# A nanobody against a Microbacterium ESAT-6-like protein

The target was an ESAT-6-like protein from Microbacterium.

Target sequence: MGVAVEVDFDQMQTMIDVLLAALSDLHGAGASLSRESQLLLGGWDGEAADAYAGRHASWQTAHGYAADELTSAITSLKRALARYQDAEATILDLVV

Starting nanobody, numbered sequentially along the chain: EVQLVESGGGLVQAGGSLRLSCVASGIISDDDIMAWYRQPPGNERDWVATIHDDTTVYADSVKGRFTVSRDNAKNTLYLQMNSLEPEDTATYYCWDFNGDIWGQGTLVTVSS

The two are predicted to dock like this:
């Protein structure tokens, strides 16, 4: 038994907007942290500074992966929305 | 190699308007995600607005007052800022997500 899923184009567009805003916020936070870390490390030496630099690099790697995943999700949703809109236009042409 | 150069910053009275420009030295396409960020004095860098193709999104603090736009023929991203408030005082940065690069920033000072 199949369940028909009704596609809501406005809801899909809203999700795309939310994800793009989230990506932008994520990047802004990463840039702020990177800038403050660079300022801190510019005047700081020793084993504690080295340990902090290592933790920061690990965070930047994880941040980059999350940003890539968000970008991929946005691209996939935009592609899906375009395909659904094209399919709707084709059906309308057949009825008219 | 792509470089971004922001311009259009300056001193303006509250309620005034400015238009910032970000000129890219390389090719910009509609597929590029580009954004404006700002850093108020002594504070963290905050997101302002993002454009991807014909999709634009804004931070709540600037929605309705700021407009981001792109002119691909000129490789330029714009930020139109209206109804400026002292809280908008910041260095404004342009960023290209795909190239992962920043500009040098342009200072906007809004006096009360």
């Amino acid at each position: 038994m199949g369940v028909a899923v009704e596609v809501d184009f406005d809801q899909m567009q809203t999700m795309i907007d939310v994800l793009l805003a989230a990506l932008s916020d994520l990047h802004g936070a990463g840039a702020s942290l990177s800038r403050e870390s660079q300022l801190l490390l510019g005047g700081w030496d020793g084993e504690a500074a080295d340990a902090y630099a290592g933790r920061h690099a690990s965070w930047q790697t994880a941040h980059g992966y999350a940003a890539d995943e968000l970008t991929s999700a946005i691209t996939s949703l935009k592609r899906a929305l375009a395909r659904y809109q094209d399919a709707e236009a084709t059906i309308l042409d057949l009825v008219v | 190699e792509v470089q971004l150069v922001e311009s259009g910053g300056g001193l303006v009275q509250a309620g005034g308007s400015l238009r910032l420009s970000c000129v890219a030295s390389g090719i910009i396409s509609d597929d590029d995600i580009m954004a404006w960020y700002r850093q108020p004095p002594g504070n963290e860098r905050d997101w302002v607005a993002t454009i991807h193709d014909d999709t634009t999104v804004y931070a709540d603090s600037v929605k309705g007052r700021f407009t981001v736009s792109r002119d691909n023929a000129k490789n330029t991203l714009y930020l139109q800022m209206n109804s400026l408030e002292p809280e908008d005082t910041a260095t404004y940065y342009c960023w290209d997500f795909n190239g992962d690069i920043w500009g040098q920033g342009t200072l906007v000072t809004v006096s009360s």

All structures and outcomes here came from computational predictions of the interface, not from measurement.

## The CDR3 and CDR2 contacts

The first variant changed phenylalanine 97 to asparagine in the binder's CDR3, and predicted affinity was higher. Phe97 had rested against target Leu23, Ser24 and His27, whereas Asn97 hydrogen-bonded to target His27 and Thr71. Those polar partners probably suited a small amide, even though binder His52 lost its side-chain contacts with target Lys78. This became the working design.

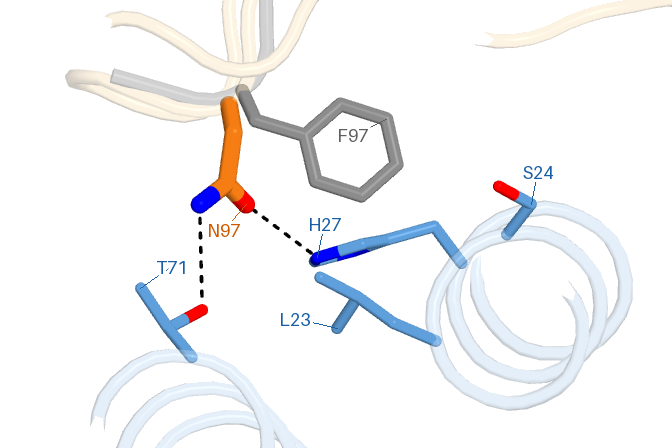
Phenylalanine 97 to asparagine, with the old side chain gray, the new one orange and target Leu23, Ser24, His27 and Thr71 blue. Each close-up shows one of several predicted models, with close polar atoms joined by dashes; the discussion ignores those that don't recur across predictions.

Combining histidine 52 to glycine in CDR2 with asparagine 97 to glutamine made a far poorer predicted binder. The model could not place it reliably. Glycine removed the ring that lay against target Leu20, and the longer glutamine may have overshot target His27 and Thr71. Either edit could have been responsible.

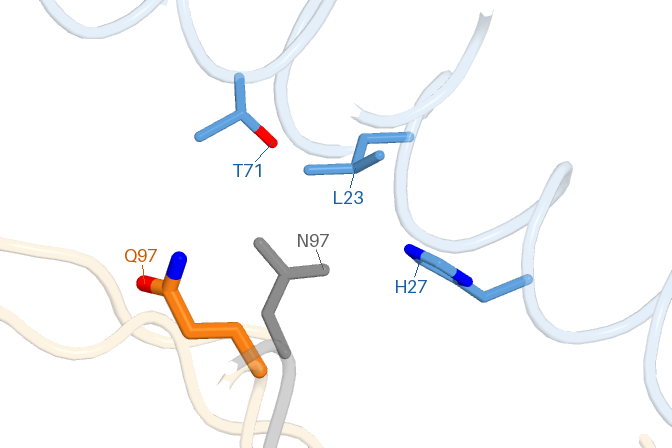
Asparagine 97 to glutamine, overlaid on the earlier pose, with target Leu23, His27 and Thr71.

With aspartate 53 to serine and valine 57 to proline, both in CDR2, computed binding fell sharply. Asp53 had only grazed target Lys78, while Val57 had leaned on target Asp17 and Leu20. No dependable complex emerged, perhaps because proline distorted the backbone or serine removed a useful charge.

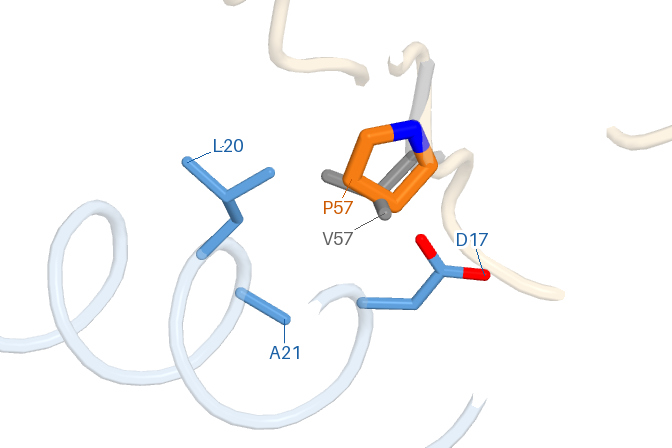
Valine 57 to proline beside target Asp17, Leu20 and Ala21.

Changing tryptophan 95 to arginine in CDR3 left the nanobody much less likely to bind, by the model. Trp95 had lain against target His27. The variant's position was uncertain, but a flexible, charged chain was plausibly a poor substitute for that flat aromatic surface.

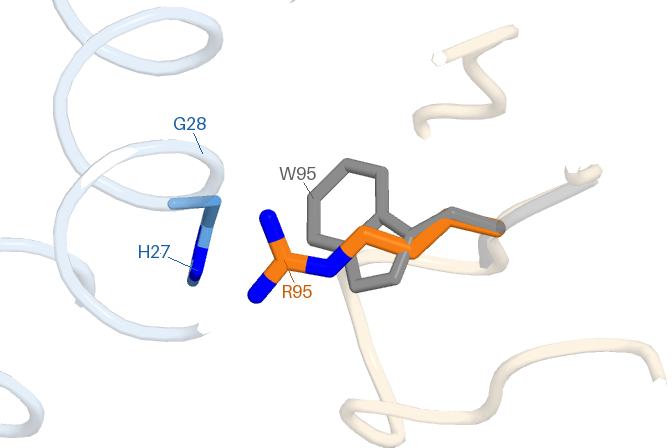
Tryptophan 95 to arginine, overlaid on the earlier pose, near target His27 and Gly28.

Aspartate 54 to serine and threonine 55 to asparagine, in CDR2, together lowered predicted affinity. Ser54 made no consistent contact where Asp54 had brushed target Lys78. Asn55 kept threonine's hydrogen bond to Lys78 and added one to target Asp17, but no longer covered target Leu20.

Elsewhere, binder His52 gained contact with Lys78 and binder Asp53 formed a salt bridge to it, while framework Trp47 lost its hydrogen bond to target Ser24. The new polar contacts apparently did not repay these losses, and the working design kept only Asn97.

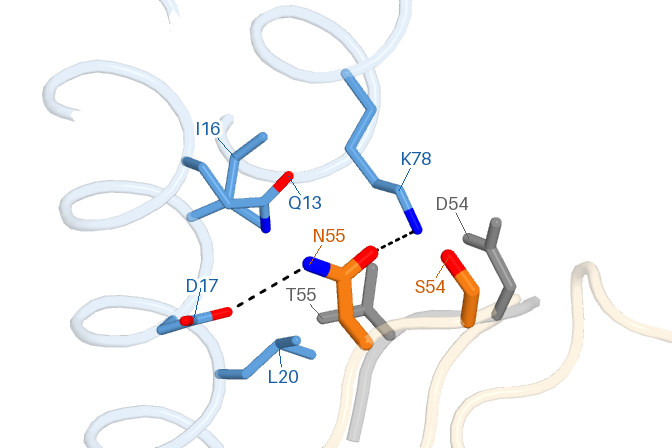
Threonine 55 to asparagine and aspartate 54 to serine, with target Gln13, Ile16, Asp17, Leu20 and Lys78.

## CDR1 and the neighboring loops

The next variant paired isoleucine 33 to tyrosine in CDR1 with threonine 55 to tyrosine, and it was a much poorer predicted binder. Ile33 had nestled against target Leu20 and Leu23, and Thr55 also touched Leu20. No reliable arrangement was found, possibly because one or both bulky rings crowded this patch.

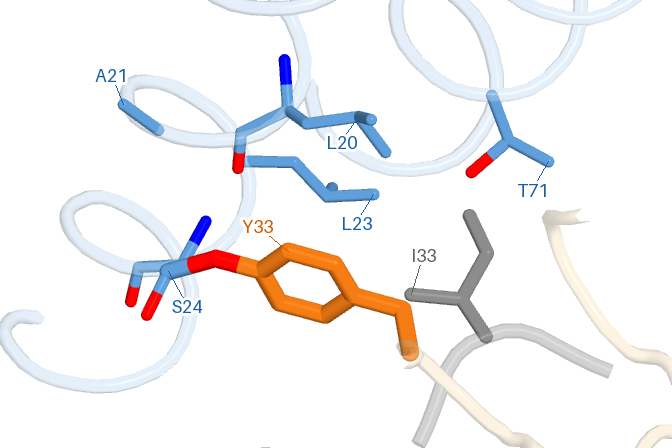
Isoleucine 33 to tyrosine among target Leu20, Ala21, Leu23, Ser24 and Thr71.

When asparagine 97 to tyrosine accompanied aspartate 100 to arginine in CDR3, computed binding went down. Tyr97 lay against target Leu23 and His27 but gave up asparagine's hydrogen bonds. Arg100 formed a salt bridge with target Asp68, whereas Asp100 had merely skimmed target His27.

Binder Tyr37 gained contact with His27, and binder His52 and Asp54 engaged target Lys78, but framework Trp102 left target Ala31. Restoring a ring at position 97 was a plausible cost, although the pairing left this unproven. Neither edit was kept.

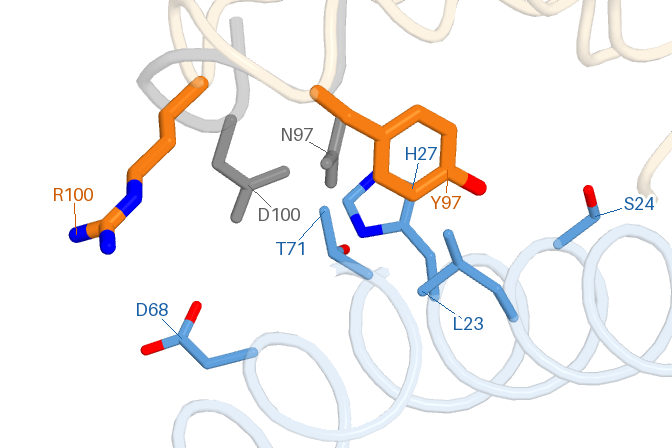
Asparagine 97 to tyrosine and aspartate 100 to arginine, with target Leu23, Ser24, His27, Asp68 and Thr71.

Isoleucine 33 to proline, on its own, brought a steep drop in predicted affinity. The model no longer settled on a binding position. Proline has a shorter reach and restricts the backbone, so it probably could not reproduce isoleucine's hydrophobic fit against target Leu20 and Leu23.

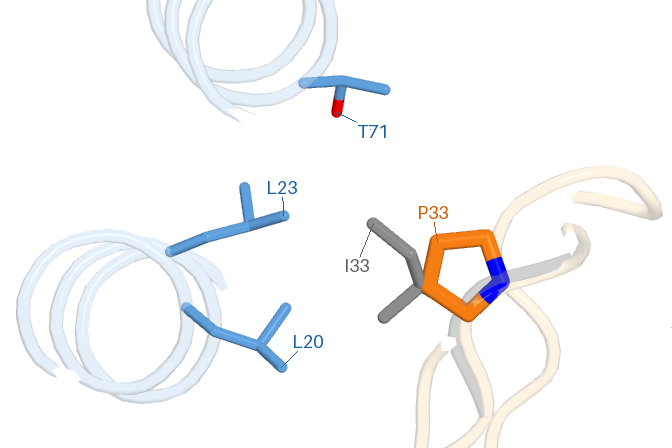
Isoleucine 33 to proline, overlaid on the earlier pose, with target Leu20, Leu23 and Thr71.

Threonine 50 to arginine in CDR2 made binding far less likely, by the model. Thr50 had touched target Leu20 while hydrogen-bonding to target Ser24. The variant could not be placed with confidence, suggesting little room there for a long, charged side chain.

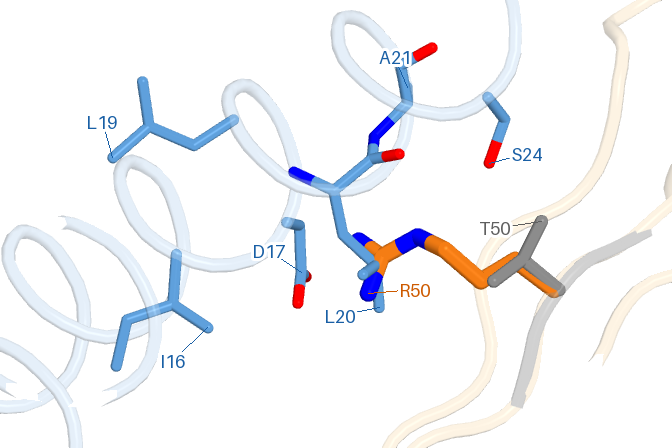
Threonine 50 to arginine, overlaid on the earlier pose, near target Asp17, Leu20, Ala21 and Ser24.

Threonine 50 to tryptophan also gave a far poorer predicted binder, again without a trustworthy complex. Since tryptophan is neutral, charge alone could not explain both results. Both replacements were large and lacked the hydroxyl that had reached target Ser24.

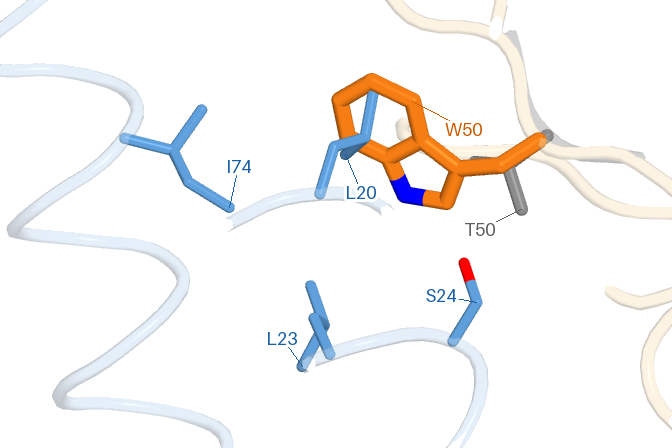
Threonine 50 to tryptophan, overlaid on the earlier pose, with target Leu20, Leu23, Ser24 and Ile74.

After the edit of aspartate 53 to phenylalanine, computed binding went down steeply, and the placement became uncertain. Asp53's faint contact with target Lys78 did not explain so large an effect. Its charge or its influence on the CDR2 loop's shape may have mattered.

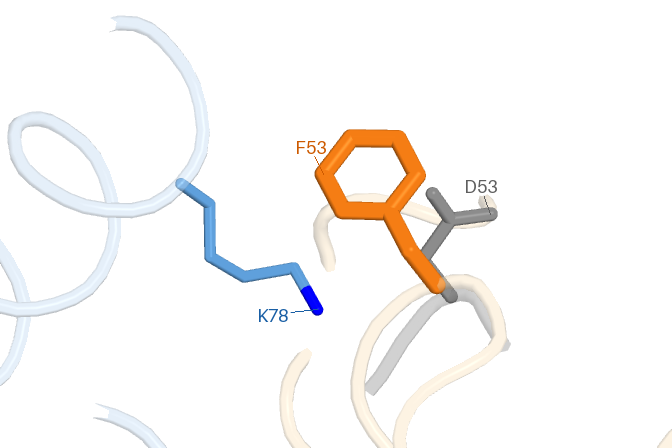
Aspartate 53 to phenylalanine beside target Lys78.

For isoleucine 33 to threonine together with threonine 50 to methionine, predicted affinity was much lower. No convincing complex was obtained. Thr33 offered less hydrophobic surface to target Leu20 and Leu23, and Met50 lacked a hydroxyl for target Ser24, but their effects could not be separated. The working design stayed unchanged.

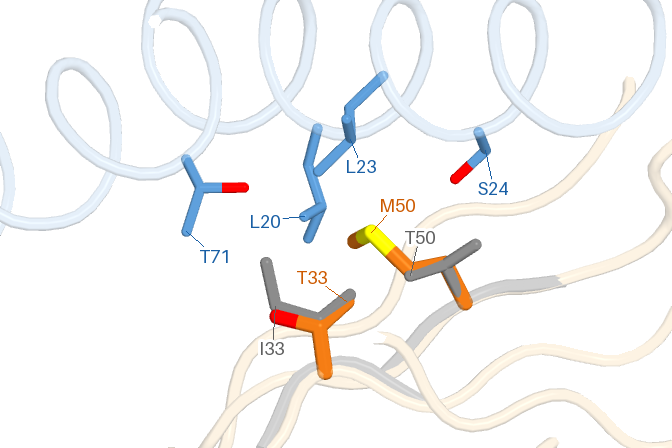
Isoleucine 33 to threonine and threonine 50 to methionine, overlaid on the earlier pose, with target Leu20, Leu23, Ser24 and Thr71.

## CDR3 around target His27

Aspartate 100 to lysine produced a better predicted binder. In place of aspartate's glancing contact with target His27, Lys100 made a salt bridge with target Asp68, so reversing the charge probably suited this acidic neighbor. Binder Tyr37 also gained contact with His27, His52 settled against target Lys78, and Asp54 formed a salt bridge with that lysine. Lys100 joined Asn97 in the working design.

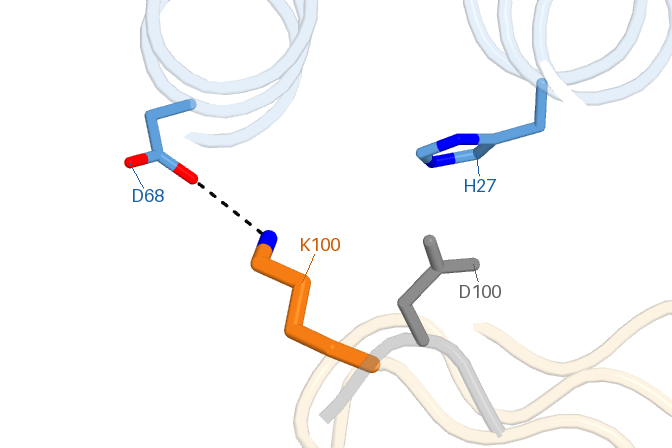
Aspartate 100 to lysine, with target His27 and Asp68.

With lysine 100 to tyrosine, the nanobody was far less likely to bind, by the model, and its position was unresolved. Tyrosine could not sustain the salt bridge to target Asp68. The earlier aspartate had been tolerated without that bridge, so the ring's bulk may also have interfered.

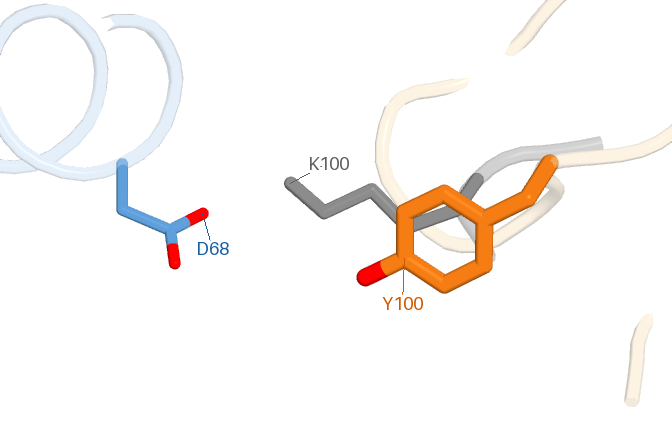
Lysine 100 to tyrosine, overlaid on the earlier pose, near target Asp68.

Computed binding dropped heavily with tryptophan 95 to glutamine. Like arginine before it, glutamine removed the aromatic face next to target His27 and yielded no reliable complex. This suggested that the position needed a ring more than a polar group.

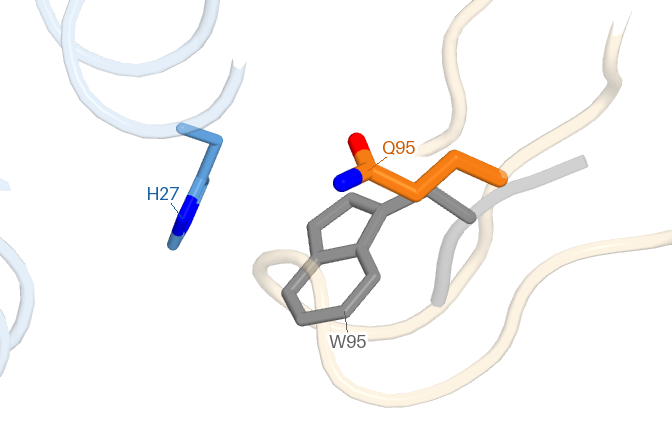
Tryptophan 95 to glutamine beside target His27.

Tryptophan 95 to phenylalanine, combined with lysine 100 to arginine, raised predicted affinity. Phe95 preserved the contact with target His27 using a smaller ring. Arg100 kept the salt bridge to target Asp68 and also lay against His27. Both entered the working design, and neither could be credited alone. Arginine's presence here did strengthen the suspicion that Tyr97 had caused the earlier pairing's decline.

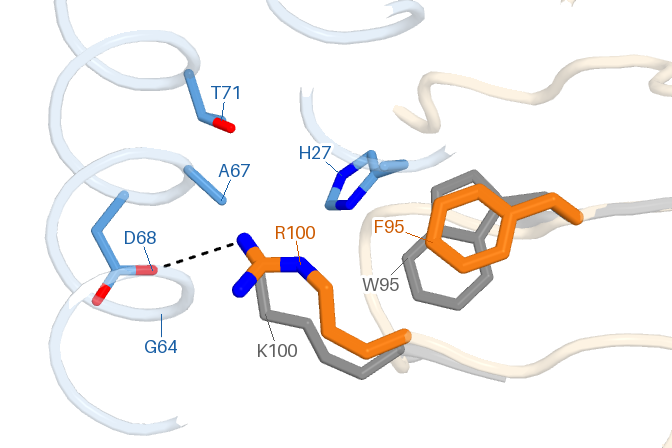
Lysine 100 to arginine and tryptophan 95 to phenylalanine, with target His27, Gly64, Ala67, Asp68 and Thr71.

## CDR2 around target Lys78

Histidine 52 to isoleucine made a much poorer predicted binder. His52 had touched target Leu20 and Lys78, but the nanobody shifted, putting Ile52 against target Thr71, Ile74, Thr75 and Lys78. Framework Glu44 gained hydrogen bonds to target Ser34 and Gln60, and framework Trp47 met target His27.

However, binder Ile33 lost target Leu20 and Leu23, and binder Tyr37 lost its hydrogen bond to the backbone of target Ser24. The new contacts apparently could not replace these central ones, and His52 was retained.

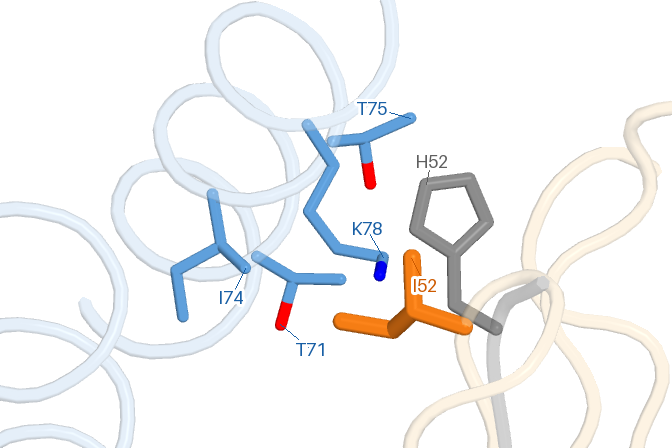
Histidine 52 to isoleucine, with the old binder overlaid on the new pose, near target Thr71, Ile74, Thr75 and Lys78.

## What the target wants from a binder

The best design carried phenylalanine 97 to asparagine, tryptophan 95 to phenylalanine and aspartate 100 to arginine. It was a far better predicted binder than the starting nanobody, with a confidently modelled interface.

Final sequence: EVQLVESGGGLVQAGGSLRLSCVASGIISDDDIMAWYRQPPGNERDWVATIHDDTTVYADSVKGRFTVSRDNAKNTLYLQMNSLEPEDTATYYCFDNNGRIWGQGTLVTVSS

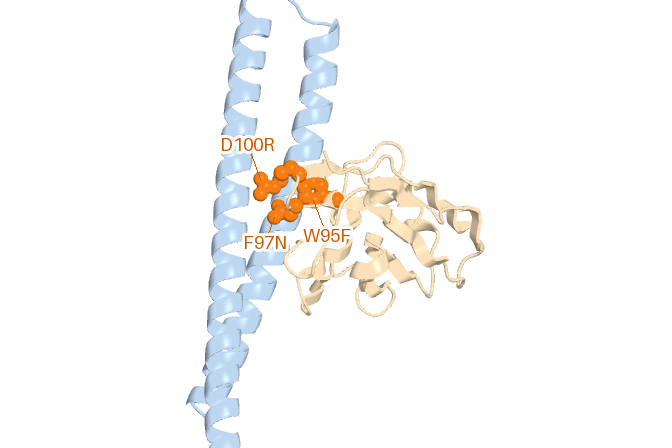
The final complex, with the target pale blue, the binder pale orange and the changed side chains as orange spheres.

In CDR3, the predictions favored an aromatic ring at position 95 against target His27, a small amide at 97 bonding to target His27 and Thr71, and a positive charge at 100 for target Asp68.

Along the target's helical surface, they favored hydrophobic Ile33 against Leu20 and Leu23, and small, hydroxyl-bearing Thr50 at Ser24. Binder His52, Thr55 and Val57 covered Leu20, while binder Asp53 and Asp54 paired with target Lys78. Framework Tyr37 and Trp47 also hydrogen-bonded to Ser24, though neither was edited.

The predictions argued against large side chains at binder position 50, proline at 33, phenylalanine at 53, isoleucine at 52, flexible polar chains at 95 and tyrosine at 100. Overall, they favored matching the polar and charged residues opposite CDR3 while preserving the close fit around target Leu20 and Ser24.